# Tuning a helical minibinder against an anti-sigma factor antagonist

The target was an anti-sigma factor antagonist from Acidimicrobiia, possibly a single domain of the full protein. Its binding site was a largely helical surface that mixed hydrophobic patches with charged side chains.

Target sequence: MSCRGSPEVLGNITAQRRGSWVVVTASGELDLATVPALRSASNQALQLGDDQPRIAVNLTSVELIDSTCLGLLIGLRRKVKQRDGQLVVLTNERIDQILDATDTSSLFERSDTLPPFNDD

The starting binder had 71 residues and presented two helices to this site.

Starting binder: RDLEEEADELLERLEAFDMKWDAYYDAIDASSDDEDESASSGNASGGSAALLREIYEALNELFERILRARL

Predicted structure:
């Protein structure tokens, strides 16, 4: 019984529980073509999380995000906050520039590093 | 006309798009388990999809204009 190489074979977006957090990891370009994958991973993260979900969206390997994917992130933030959870977005310089240019940076708690997990 | 005003407009439109997108998927998700084909024929889906497409086009145009101006 052989393992696949990677759990995100179909997309470049996965959701994985790590401690008390669920980490949504994306890479490459997030645009209209990846909307179904981003939406699916976001819904999966909401299902994997507890009643007050803690979700980290890791965009550090993302080269491009467009308006549709940004809107999906805003939607995820709303769903998390409705459950009194927490959303953190891990960004790189390019993503930071886009969030700043669109005046959406204040909507998100941003970090260069993964949030502190439970147990340490 | 001002870039600050356009960025404020983008934020409002992103929030509006998020609310409509969220409502669209909540409706599909809430009814998909019990949903039969007779009651939820594509009228609501068809209308909502067309509206989301129009919002997407306007939103993407504004988004790209702001990025071009600020980046």
């Amino acid at each position: 019984m052989s393992c696949r190489g990677s759990p995100e074979v179909l997309g470049n977006i996965t959701a994985q529980r790590r401690g008390s957090w669920v980490v949504v990891t994306a890479s490459g370009e997030l645009d209209l073509a990846t909307v179904p994958a981003l939406r699916s991973a976001s819904n999966q993260a909401l299902q994997l999380g507890d009643d007050q979900p803690r979700i980290a969206v890791n965009l550090t390997s993302v080269e491009l995000i467009d308006s549709t994917c940004l809107g999906l992130l805003i939607g995820l933030r709303r769903k998390v906050k409705q459950r009194d959870g927490q959303l953190v977005v891990l960004t790189n310089e390019r993503i930071d520039q886009i969030l700043d240019a669109t005046d959406t940076s204040s909507l998100f708690e941003r970090s260069d590093t993964l949030p502190p997990f439970n147990d340490d | 006309r001002d870039l600050e005003e356009e960025a404020d407009e983008l934020l409002e439109r992103l929030e509006a798009f998020d609310m409509k997108w969220d409502a669209y998927y909540d409706a599909i998700d809430a009814s998909s388990d019990d949903e039969d084909e007779s009651a939820s024929s594509g009228n609501a889906s068809g209308g909502s999809a067309a509206l989301l497409r129009e919002i997407y086009e306007a939103l993407n145009e504004l988004f790209e204009r702001i990025l071009r101006a600020r980046l």

All structures and binding effects described here came from computational prediction, not from measurement. Each round mutated the best design so far, called the parent sequence, which was replaced only when a variant surpassed it.

## Round 1: F17->V

Binder F17, in helix 1, only grazed target T68. Placing F17->V in the parent sequence shifted predicted binding unfavorably, and the mutation was dropped. The variant had no reliable binding pose. So light a contact hardly explained the loss, although valine's smaller size and lower helix propensity may have contributed.

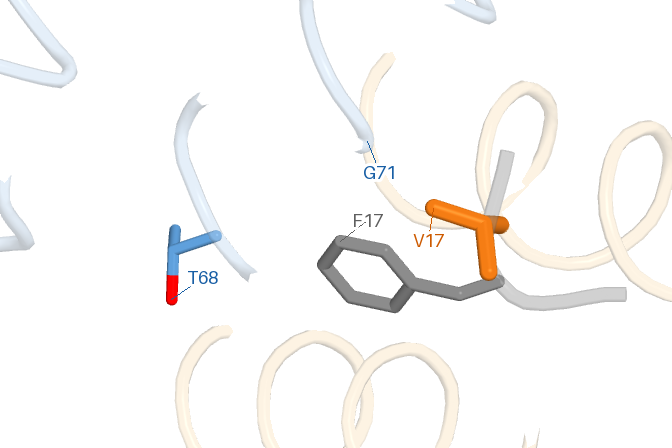
F17->V near target T68 and G71, with the old side chain gray, the new one orange and target residues blue. Throughout, dashed lines are the polar contacts of just the one model drawn; the description keeps to bonds found in a majority of the models.

## Round 2: A7->G, L14->R, D18->S

In binder helix 1, A7 touched target D103 and L14 lay against target L70 and I74. Binder D18 contacted target I74 and G75, hydrogen-bonded to the G75 backbone and formed a salt bridge with R78.

Incorporating the three mutations was predicted to reduce affinity, so the parent sequence stayed. The complex was too uncertain to assign contacts. Glycine could have loosened the helix, arginine brought charge to a hydrophobic patch, and serine could not keep the salt bridge, but their effects were inseparable.

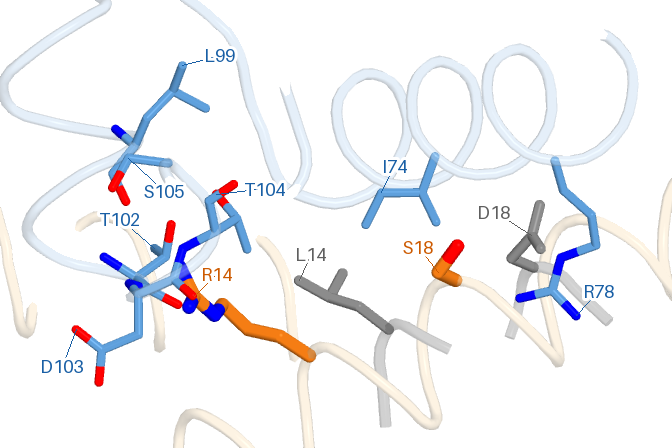
L14->R and D18->S, overlaid on the parent's pose, near target I74, R78 and T102.

## Round 3: D8->P, L14->M, D22->E

Along helix 1, binder D8 sat near the like-charged target D103, L14 touched target L70 and I74, and D22 paired with target K79. Together, the mutations lowered predicted affinity and were discarded. No dependable pose emerged. Proline, which interrupts a helix's backbone hydrogen bonding, was a plausible cause, though it was not tested alone.

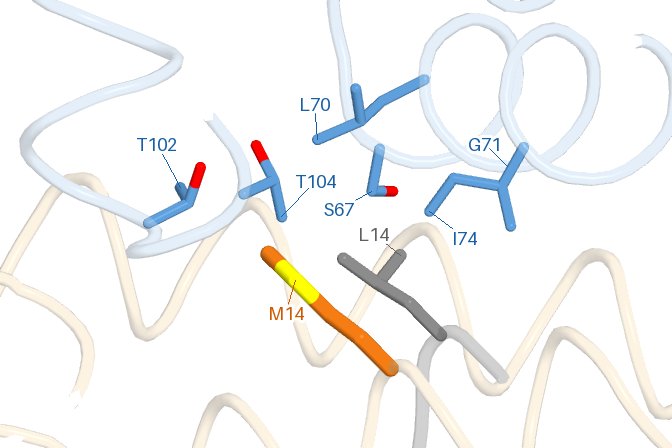
L14->M, overlaid on the parent's pose, among target S67, L70 and I74.

## Round 4: L14->Q

This round changed only binder L14, which rested on target L70 and I74. The result for L14->Q was poorer predicted binding, and leucine was retained. The variant could not be placed with confidence, suggesting that a polar amide suited this hydrophobic patch badly.

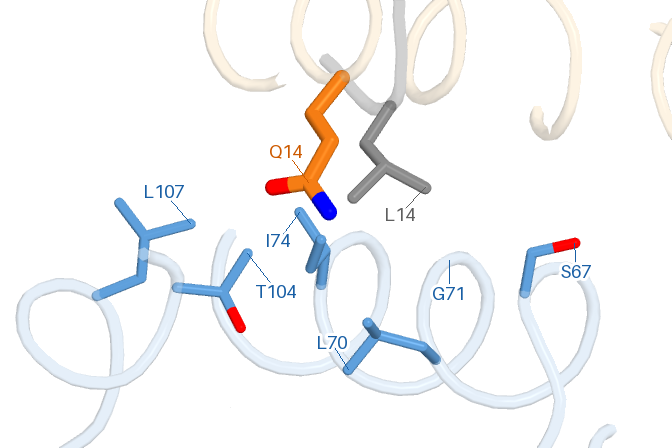
L14->Q beside target S67, L70, G71 and I74.

## Round 5: F63->L

Binder F63, in helix 2, nestled among target D66, S67, I98 and T102. F63->L yielded a binder predicted to be looser, and it was set aside. Its pose was unresolved. Leucine preserved hydrophobicity but probably lacked the reach to span this pocket.

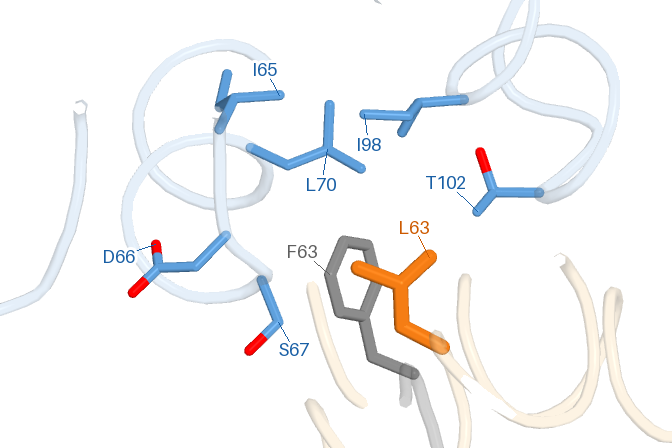
F63->L among target D66, S67, I98 and T102.

## Round 6: Y25->Q, L59->F, L67->M

Binder Y25, in helix 1, leaned on target R39. In helix 2, binder L59 met target S67, and binder L67 met target I98. The triple variant probably bound worse, according to the prediction, and was not kept. With no trustworthy pose and changes on both helices, the loss could not be traced to one position.

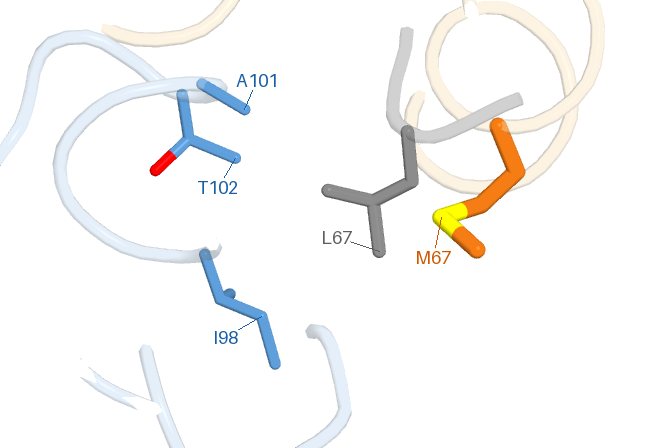
L67->M, overlaid on the parent's pose, near target I98, A101 and T102.

## Round 7: F63->M

Binder F63 again began against target D66, S67, I98 and T102. Placing F63->M in the parent sequence left predicted binding about where it was, so phenylalanine stayed.

Methionine kept three of those neighbors and exchanged target I98 for L70, while binder N60 lost its hydrogen bond to target S67. A long, flexible side chain apparently filled the pocket where the shorter, branched leucine had not.

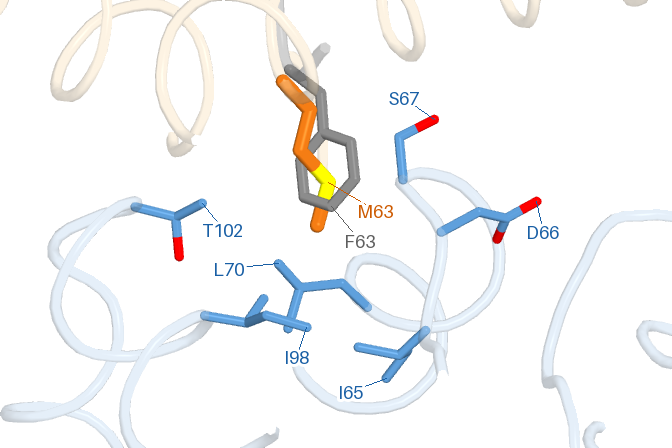
F63->M among target D66, S67, L70, I98 and T102.

## Round 8: A7->L, L14->M, N60->Q

In helix 1, binder A7 touched target D103 and L14 touched target L70 and I74. In helix 2, binder N60 hydrogen-bonded to target S67. Incorporating these mutations was predicted to boost affinity, and all three entered the parent sequence.

Binder L7 reached target T102 as well as D103, M14 settled against target S67 and L70, and Q60 hydrogen-bonded to both the side chain and backbone of target S67. Binder L11 and E15 now contacted target I74, E15 formed a salt bridge with target R78, and binder D8 no longer faced the like charge of target D103.

The gain plausibly reflected fuller packing and better polar pairing, with no single mutation earning the credit. L14->M had also appeared in round 3, so that loss probably depended on its companions.

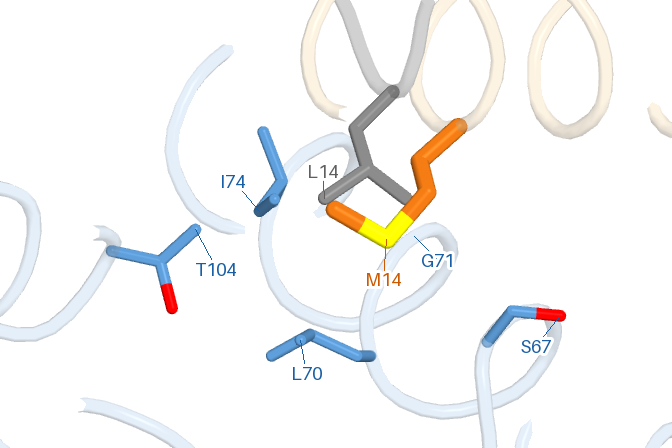
L14->M beside target S67, L70, G71 and I74.

## Round 9: L11->F, Y56->H, L71->M

Binder L11, in helix 1, lay on target I74, and Y56, in helix 2, covered target L32 and T68. Binder L71, at the C-terminus, touched target Q97 and A101.

The combination sharply lowered predicted affinity and was rejected. No credible arrangement of the complex remained. Phenylalanine may have crowded target I74, or histidine may have covered target L32 poorly, but neither change was isolated.

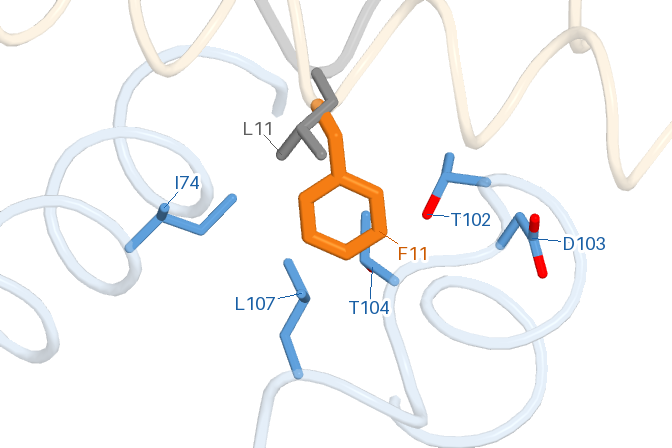
L11->F, overlaid on the parent's pose, near target I74, T104 and L107.

## Round 10: W21->Y

Binder W21, in helix 1, now contacted target L32, V35 and R39. The result for W21->Y was improved predicted binding, and the mutation was carried forward. Tyrosine's only steady partner was target V35. The smaller ring may have fitted more comfortably, but the contacts themselves did not explain the gain.

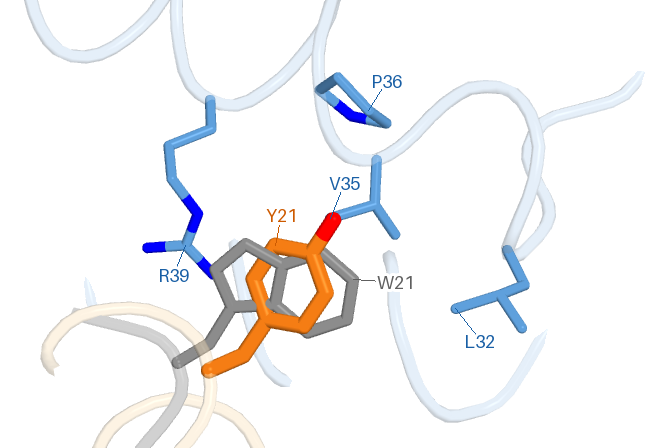
W21->Y beside target L32, V35, P36 and R39.

## Round 11: E57->R

Binder E57, in helix 2, had no persistent contact with the target. E57->R yielded a binder predicted to be far looser, so glutamate remained. The pose became uncertain. No lost contact accounted for this, although reversing the charge might have disturbed the binder's own electrostatics.

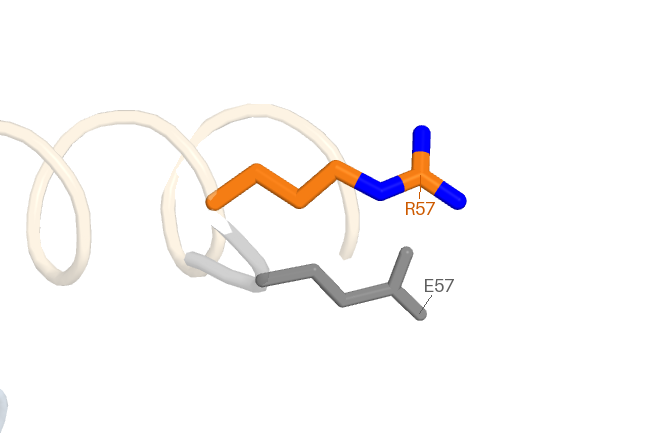
E57->R, with no target residue close enough to show.

## Round 12: D18->K, F63->Q, R70->K

Binder D18, in helix 1, by now rested against target G71 and L72. In helix 2, F63 occupied its pocket by target I98 and T102, while R70 lay on target A101 and hydrogen-bonded to its backbone.

The variant was expected to bind much worse and was abandoned. It had no well-defined pose. Possible causes included a positive charge near target R78 and K79, a polar group in the phenylalanine pocket, and the loss of arginine's hydrogen-bonding geometry.

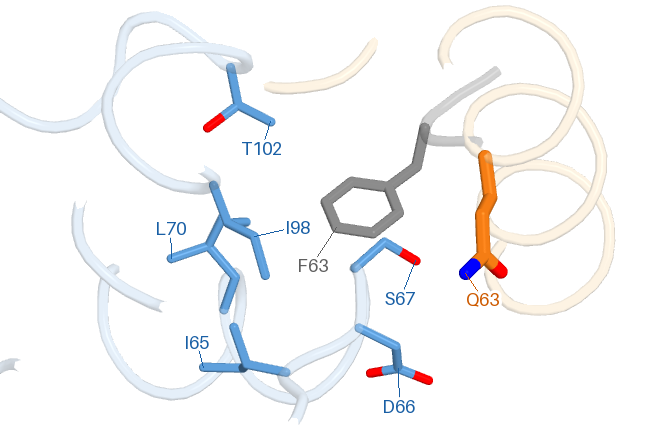
F63->Q, overlaid on the parent's pose, among target D66, S67, I98 and T102.

## Round 13: S40->A

Binder S40 lay in the loop between the helices, with no lasting target contact. Placing S40->A in the parent sequence left predicted binding essentially unchanged, and it was not adopted. Alanine also stayed clear of the target, consistent with a position that contributed little to the interface.

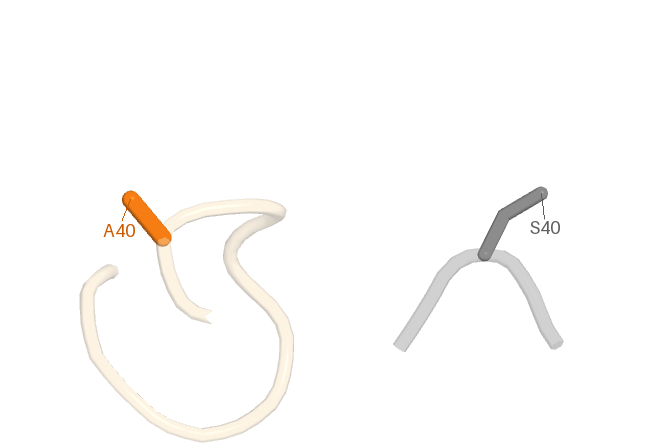
S40->A, with the parent overlaid on the new pose and no target residue close enough to show.

## Round 14: L11->Y

Binder L11, in helix 1, sat against target I74. Incorporating L11->Y was predicted to reduce affinity greatly, and leucine stayed. The variant could not be positioned reliably. Both aromatic replacements here had now accompanied large losses, this one alone, suggesting too little room for a ring.

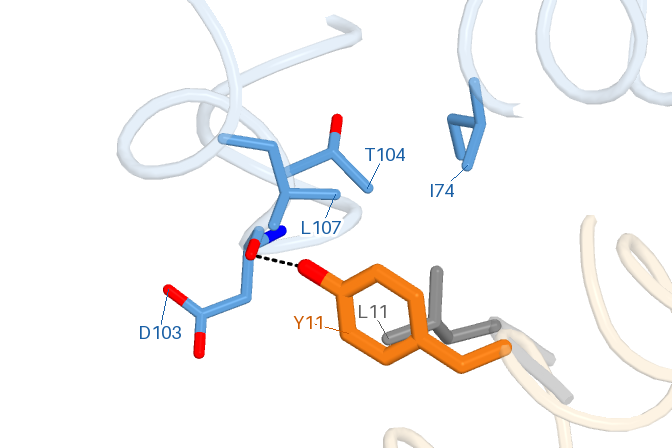
L11->Y near target I74, D103, T104 and L107.

## Round 15: D18->W, Q60->R, I66->Y

Binder D18, in helix 1, contacted target G71 and L72. In helix 2, Q60 hydrogen-bonded to target S67, and I66 just brushed target A101. These mutations lowered predicted affinity severely and were discarded. No convincing pose was found. All three added bulk, so crowding was plausible, as was disruption of the bonds to target S67.

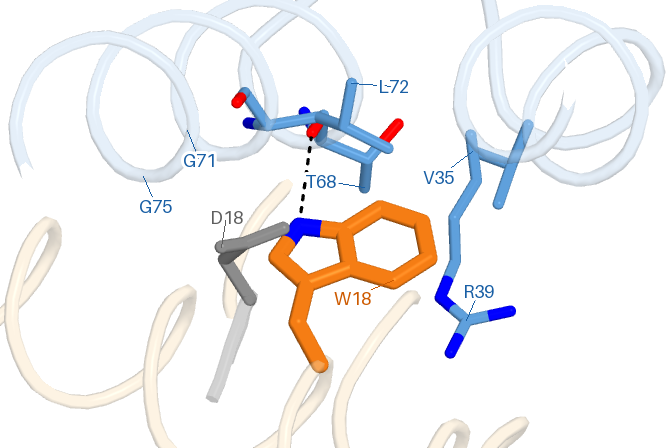
D18->W among target V35, R39, G71, L72 and G75.

## Round 16: Y25->A

Binder Y25, in helix 1, lay against target R39. The result for Y25->A was improved predicted binding, and the variant became the parent sequence.

Alanine still touched target R39, which in this complex formed salt bridges with binder D22 and D26. Removing the ring may have given the arginine easier access to those carboxylates. Glutamine, tried in round 6, was larger than alanine and had come with two other mutations.

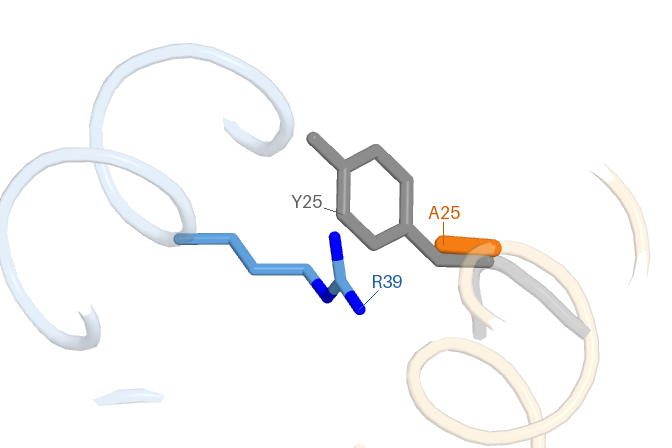
Y25->A beside target R39.

## The resulting design

The best design carried A7->L, L14->M, W21->Y, Y25->A and N60->Q. It had a confidently modelled interface and was predicted to bind far better than the starting binder.

Final binder: RDLEEELDELLERMEAFDMKYDAYADAIDASSDDEDESASSGNASGGSAALLREIYEALQELFERILRARL

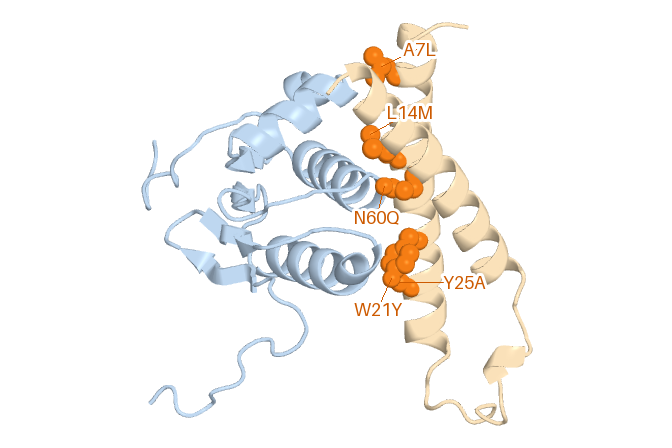
The final complex, with the target pale blue, the binder pale orange and the side chains changed from the start as orange spheres.

## What the target wanted from a binder

On binder helix 1, the predictions favored nonaromatic hydrophobic side chains: L7 and L10 against target T102, L11 against target I74, and M14 against target L70. Farther along, they preferred F17 to valine beside target T68, Y21 to tryptophan beside target V35, and a small A25 beside target R39. The acidic binder residues D22 and D26 complemented target R39, with D22 also reaching target K79.

On helix 2, the favored design placed phenylalanine at position 63, against target I98 and T102, with methionine a comparable alternative. Binder Q60 hydrogen-bonded to target S67, Y56 covered target L32, and R70 bonded to the backbone of target A101, although these residues were never varied alone.

The predictions argued against an aromatic ring at binder position 11, a polar side chain at 14, leucine at 63 and arginine at 57. They also disfavored combinations that replaced binder D18 or put proline or glycine into helix 1. Overall, they favored side chains sized to their surroundings over added bulk.